Side-chain swaps in a nanobody against coatomer subunit zeta

Target, coatomer subunit zeta from Saponaria officinalis: MAYRDLTPLVKNILLLDSEGKRVAVKYYSDDWGTHAAKLAYEKSVFTKTQKTNARTEAEITMFDNHIVIYKFVQDLHVFVTGGDDENELILDAVLQGFFDAVTLLLRNKVDKSEAL

Starting nanobody binder, numbered sequentially: EVQLVESGGGQVETGGSLRLSCQASGSISSMSVMAWFRQRPGKEREFVATIVPANDFITYGSSVKGRFTISRDNAKSTVYLQMNSLKPEDTAVYYCYAKRNGVESWGQGTQVTVSS

Computed backbone of the complex, before any changes:
Amino acid sequence: MAYRDLTPLVKNILLLDSEGKRVAVKYYSDDWGTHAAKLAYEKSVFTKTQKTNARTEAEITMFDNHIVIYKFVQDLHVFVTGGDDENELILDAVLQGFFDAVTLLLRNKVDKSEAL
Amino acid sequence: EVQLVESGGGQVETGGSLRLSCQASGSISSMSVMAWFRQRPGKEREFVATIVPANDFITYGSSVKGRFTISRDNAKSTVYLQMNSLKPEDTAVYYCYAKRNGVESWGQGTQVTVSS
């Protein structure tokens, strides 16, 4: 059995709406120790990325000691965060899978919050 | 394009169990997402479960959560759906889904019938 939770390759997965509000989130690491720290991170990621054209290709940006790879679908902004030393190709594979899962569920009328 | 072949369907009494199999023509690790859907008589197709092979992220539909388990066996290029505590409302044709390199594929479906 893989112990992904002990040394997570992915530190969080975020699904934010077009106003930057939390639709669904999952945090796998202790890097954000309080609810306030999580909300502050979500706001920062949204603010830095909201003007980019991430609809056809995933985009990559850096925050302190984190790599964020992201893509937009409909009114949703999908983010995957890893450490600054992670392999970007592995993070891209995770983002692509998560993006495709969300896209599939939205097309089949599953509630956005259930994607996580 | 990925070929998907479902098997393991059949008739079972309420409270029983079945395991569905979906054999893919390619490696599970090459898929961005795999999923199970079902179509009950007279209803539109509905989501059952997804798996993201890159990090084993799994989502279940609310009606099956806690009773069904999606899993995979990379060596056999197969994804499974273990269905426990079956109810008459689980009677449906179950479809396997995969997406690889932007291309979606569906299986032919396998019938599950749960008798009271």

All structures and binding effects here are computed predictions, and none comes from an experiment.

1. A35F makes predicted binding much worse than that of the parent, here the starting design. Binder Ala35 in CDR1 only grazes target Leu104, and with Phe35 the nanobody cannot be placed reliably. The ring may be too bulky for this spot, and alanine stays.

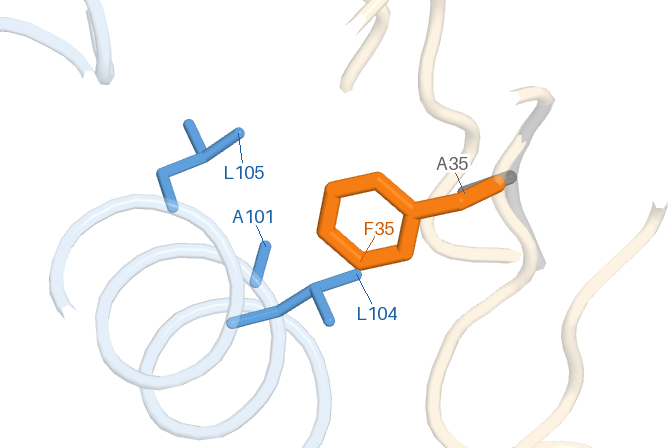
A35F laid onto the parent's pose, with the old side chain gray, the new one orange, and target Ala101, Leu104 and Leu105 blue. Here and below, any dashes link polar atoms that lie close in one sampled model; the text counts only contacts that most of the models share.

2. Against the parent, M31G loses heavily on predicted binding. Neither methionine nor glycine at this CDR1 position holds a lasting target contact, but neighbouring Ser32 stops resting against target Asp100. The harm may be indirect, through a change in loop shape, and the swap is dropped.

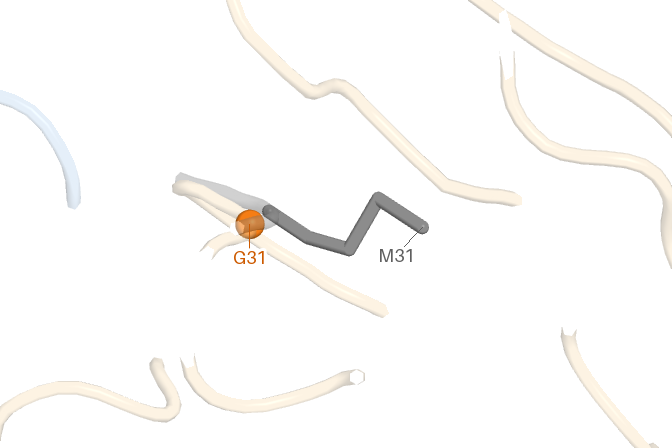
M31G, with no target residue near enough to draw.

3. S30I with N55I, versus the parent: the predicted advantage goes to the mutant. In CDR2, Asn55 lies against target Val94; Ile55 keeps that contact, adds Ile13 and forms a backbone hydrogen bond to Tyr28. This greasy patch plausibly suits isoleucine better than an amide. Binder position 30 stays off the target, while Phe57 and Thr59 gain packing and Ala54 loses it. Neither swap can take sole credit, and both enter the new parent.

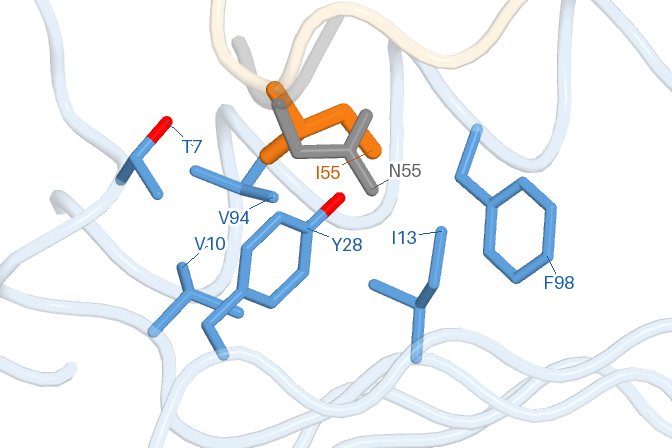
N55I near target Ile13, Tyr28, Val94 and Phe98, with the old binder laid onto the new pose.

4. In the model, V52G appears to compromise binding severely. Binder Val52 in CDR2 covers Gly97 on a target helix, whereas Gly52 loses touch. The pose shifts, and binder Ile55 lets go of target Tyr28 and Val94. Since Gly97 has no side chain, the binder probably must fill the space above it. Valine stays.

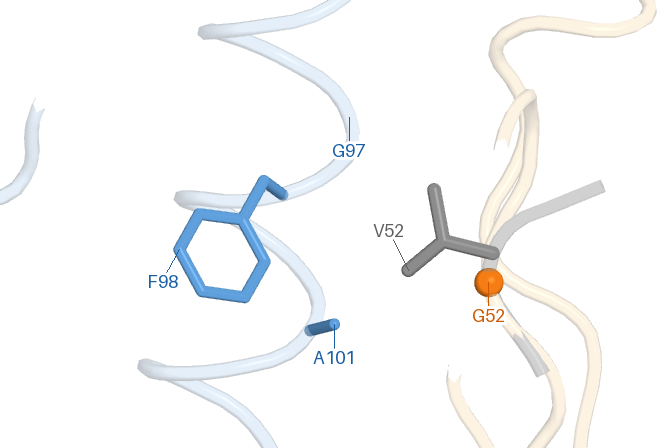
V52G opposite target Gly97, Phe98 and Ala101.

5. The binder bearing F57Y is predicted to fall far short of the parent. Phe57 in CDR2 nestles among target Ile13, Phe98, Ala101 and Leu116, and tyrosine keeps only Ile13 and Phe98. Burying a hydroxyl in this nonpolar pocket is probably costly, and phenylalanine is retained.

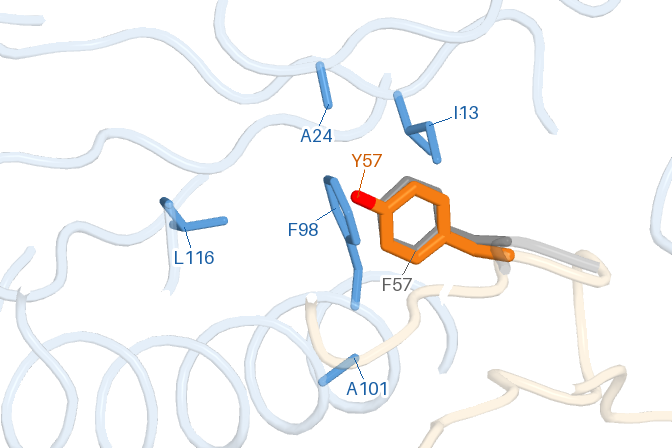
F57Y among target Ile13, Ala24, Phe98, Ala101 and Leu116.

6. With T59V, the binder is expected to hold the target more tightly. Thr59 in CDR2 contacts target Leu105 and Leu116, and valine adds Ala115. Trading a hydroxyl for a methyl preserves the branched shape and likely suits these nonpolar neighbours. This mutant becomes the parent.

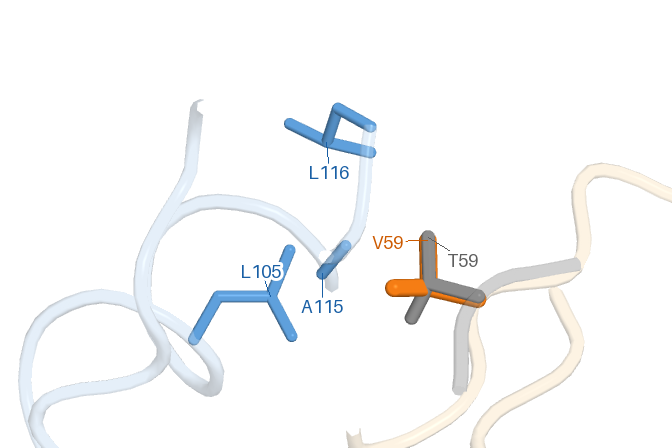
T59V beside target Leu105, Ala115 and Leu116.

7. For V59T with E104P, predicted binding deteriorates. Binder Thr59 keeps target Leu105 but gives up Ala115 and Leu116, while proline in CDR3 removes the salt bridge from Glu104 to target Arg107. The first swap undoes the previous gain, so the cost of losing the bridge is unclear. Neither is kept.

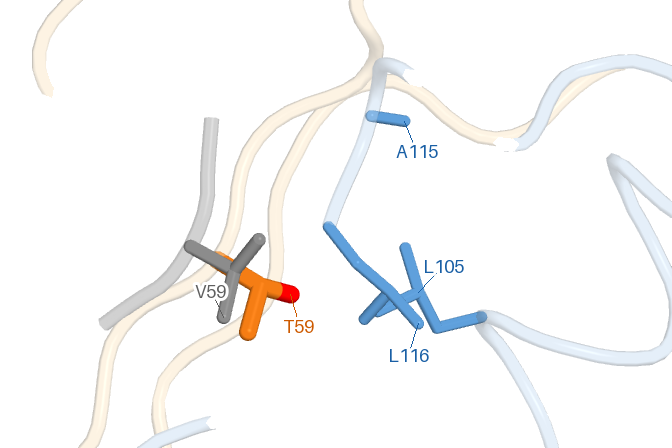
V59T beside target Leu105, Ala115 and Leu116.

8. Against the parent, V52M is predicted to lose by a wide margin. Binder Met52 reaches beyond target Gly97 to Phe98 and Ala101, yet binder Phe57 loses Ala101 and Val33 loses Asp100. The longer chain may crowd its neighbours. Taken with V52G, this suggests a space sized for valine, which stays.

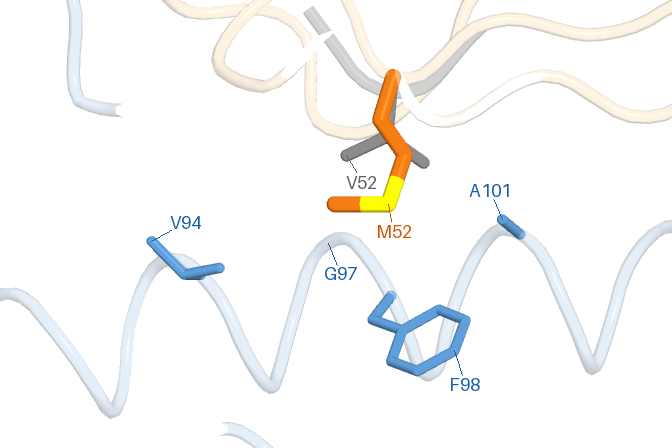
V52M near target Val94, Gly97, Phe98 and Ala101.

9. S32E with K99L, versus the parent: a large predicted advantage to the parent. Target Asp100 normally takes a hydrogen bond from Ser32 in CDR1 and a salt bridge from Lys99 in CDR3. Leu99 offers only packing, and Glu32 meets target Gly97 while bringing a negative charge near Asp100. Lost pairing and repulsion may both contribute, and both swaps are discarded.

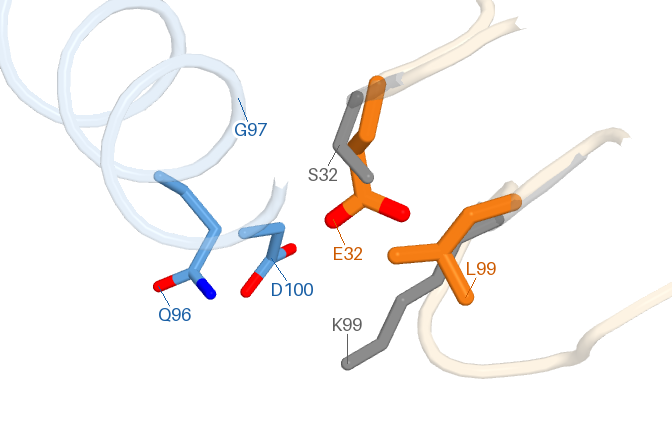
S32E and K99L around target Gln96, Gly97 and Asp100.

10. M31G, made on the current parent, appears to boost computed binding. Unlike Met31, binder Gly31 brushes target Ala93 and Gly97. Binder Ile30 settles onto Ala93 and Val52 reaches Phe98, although Ser32 loses its hydrogen bond to Asp100. The same swap was harmful before S30I, N55I and T59V, so context matters: perhaps glycine now lets the loop lay Ile30 against the helix. The mutant becomes the parent.

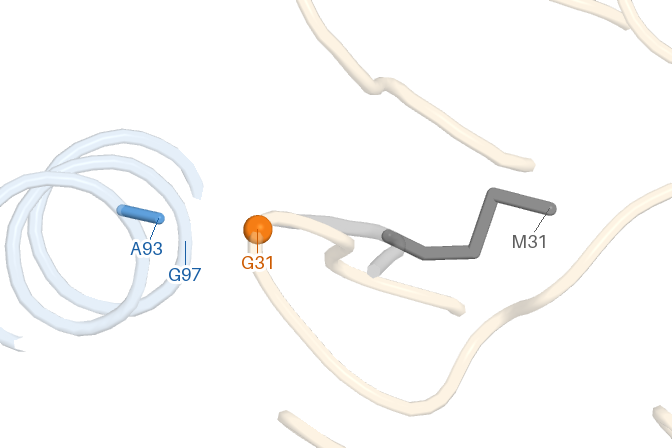
M31G near target Ala93 and Gly97, with the old binder laid onto the new pose.

11. The binder bearing G31L and A35W badly underperforms the parent in the prediction. Leu31 loses glycine's light contacts, and binder Ile30 leaves target Ala93. Trp35 presses on target Asp100 and Leu104, where alanine only grazed the latter, but binder Val33 loses Asp100 and Ala101. Added bulk seems to displace existing CDR1 packing, and the parent stands.

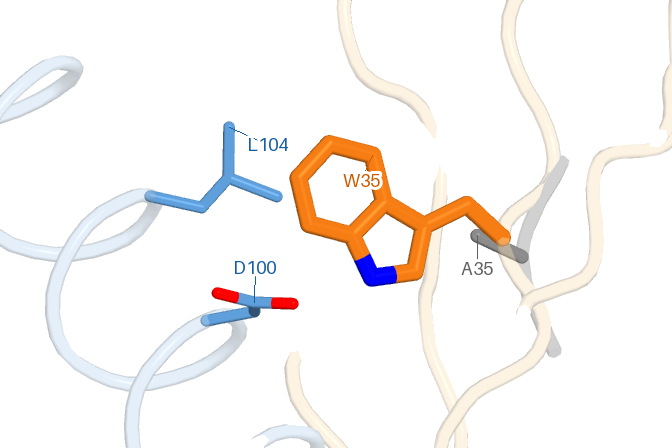
A35W near target Asp100 and Leu104, with the old binder laid onto the new pose.

12. With G31V and D56V, the binder is predicted to bind far more loosely. Val31, like leucine, makes no lasting contact, and binder Ile30 again leaves target Ala93. In CDR2, Val56 lacks the backbone hydrogen bond between Asp56 and target Lys26. New contacts from binder Ala54 to target Leu6 apparently cannot compensate. Either swap could be responsible, and neither is kept.

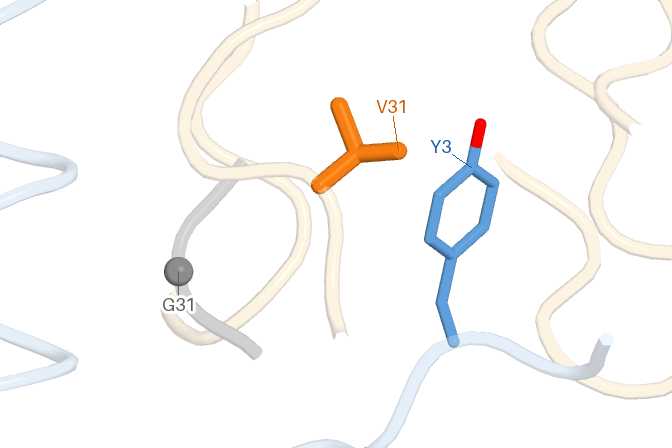
G31V with target Tyr3, the old binder laid onto the new pose.

13. For V33M, predicted binding is about unchanged. Val33 in CDR1 rests on target Asp100 and Ala101; methionine keeps both and adds Leu104, while binder Ile30 loses target Ala93. The gains and losses may cancel, and the parent keeps valine.

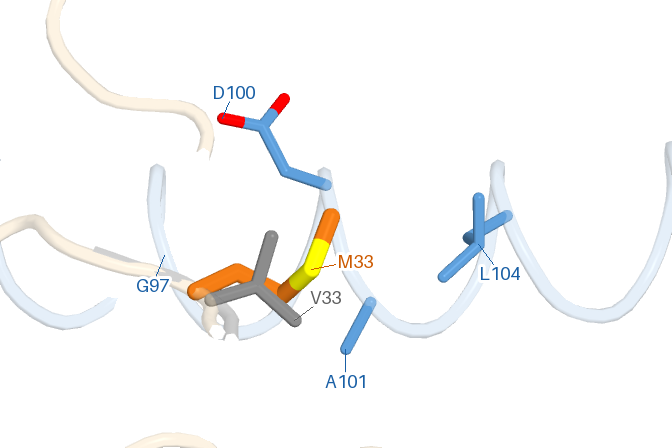
V33M near target Gly97, Asp100, Ala101 and Leu104.

14. Against the parent, F57A with I58W loses greatly on modelled binding. Binder Phe57 fits against target Ile13, Phe98, Ala101, Leu105, Ala115 and Leu116, whereas alanine makes only glancing contacts. Trp58 also merely skims the target, without Ile58's backbone-to-backbone hydrogen bond to Leu116. An emptied pocket and lost backbone pairing are both plausible causes. The parent stands.

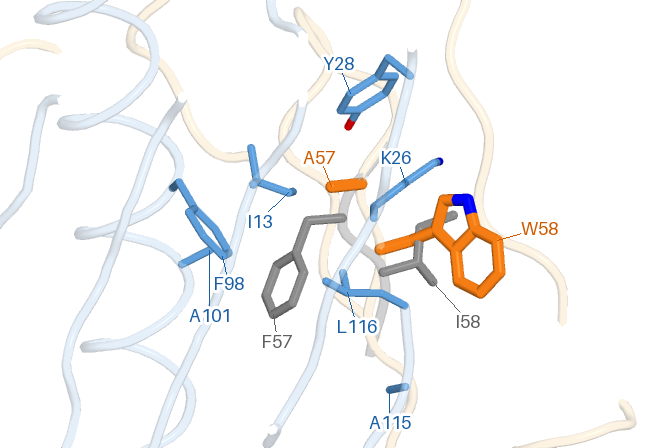
F57A and I58W among target Ile13, Lys26, Phe98, Ala115 and Leu116.

15. V33Q with D56M, versus the parent: the predicted advantage lies with the parent. Binder Gln33 keeps valine's contacts with target Asp100 and Ala101. Met56 hardly reaches target Lys26, and the backbone hydrogen bonds at binder positions 56 and 58 both vanish. This suggests a loosened CDR2, though a cost from glutamine cannot be excluded. Both swaps are dropped.

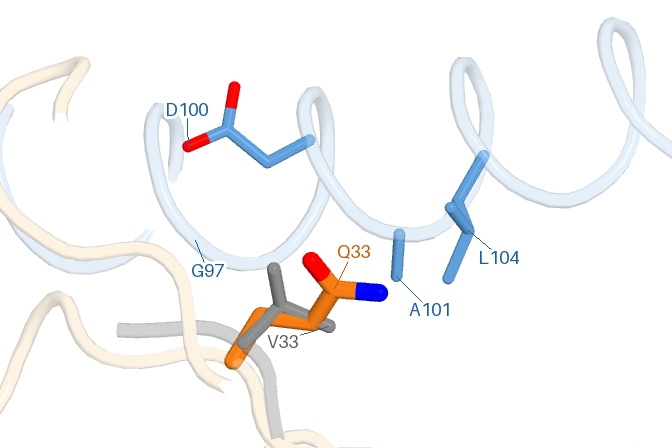
V33Q near target Gly97, Asp100, Ala101 and Leu104.

16. I30R appears roughly neutral for predicted binding. Binder Ile30 contacts target Leu6 and Ala93; arginine leans on Ile90 instead, while binder Gly31 gains a backbone hydrogen bond with Ala93. This position seems to tolerate either arrangement, and isoleucine stays.

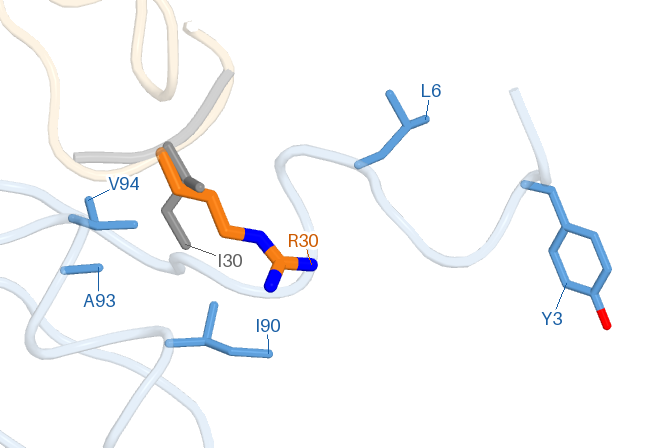
I30R near target Leu6, Ile90 and Ala93.

The best design overall carries S30I, M31G, N55I and T59V, and is predicted to bind far better than the start, with a confidently modelled interface.

Final sequence: EVQLVESGGGQVETGGSLRLSCQASGSISIGSVMAWFRQRPGKEREFVATIVPAIDFIVYGSSVKGRFTISRDNAKSTVYLQMNSLKPEDTAVYYCYAKRNGVESWGQGTQVTVSS

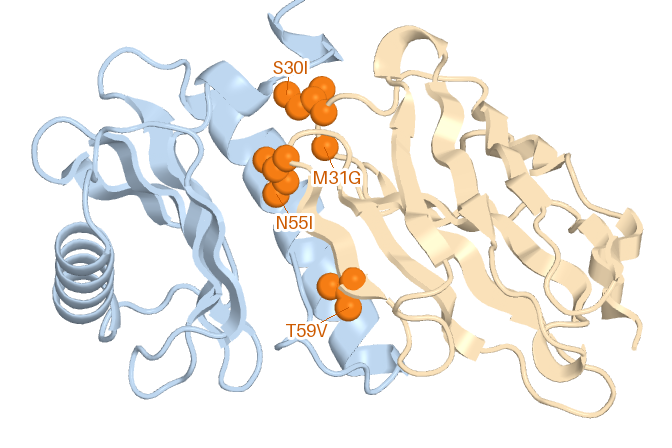
The final complex, with the target pale blue, the binder pale orange and side chains that differ from the start as orange spheres.

The predictions favor a closely fitted, nonpolar CDR2. Binder Phe57 fills the pocket lined by target Ile13, Phe98 and Leu116, Val52 covers Gly97, Ile55 meets Val10 and Ile13, and Val59 lies against Leu105 and Ala115. Backbone hydrogen bonds at binder positions 55, 56 and 58 accompany this packing. Framework Phe37 and Phe47, never varied, cover target Leu104, Leu105 and Asn108.

Around that core, the favored design pairs opposite charges: binder Lys99 with target Asp100, Glu104 with Arg107, and Lys65 with Glu114. In CDR1, glycine is preferred at 31, but only in the improved background, while position 30 tolerates arginine and 33 tolerates methionine.

The predictions argue against a hydroxyl at binder position 57 or 59, a missing or long side chain at 52, and aromatic bulk at 35. Paired swaps also caution against replacing Asp56 or putting negative charge beside target Asp100.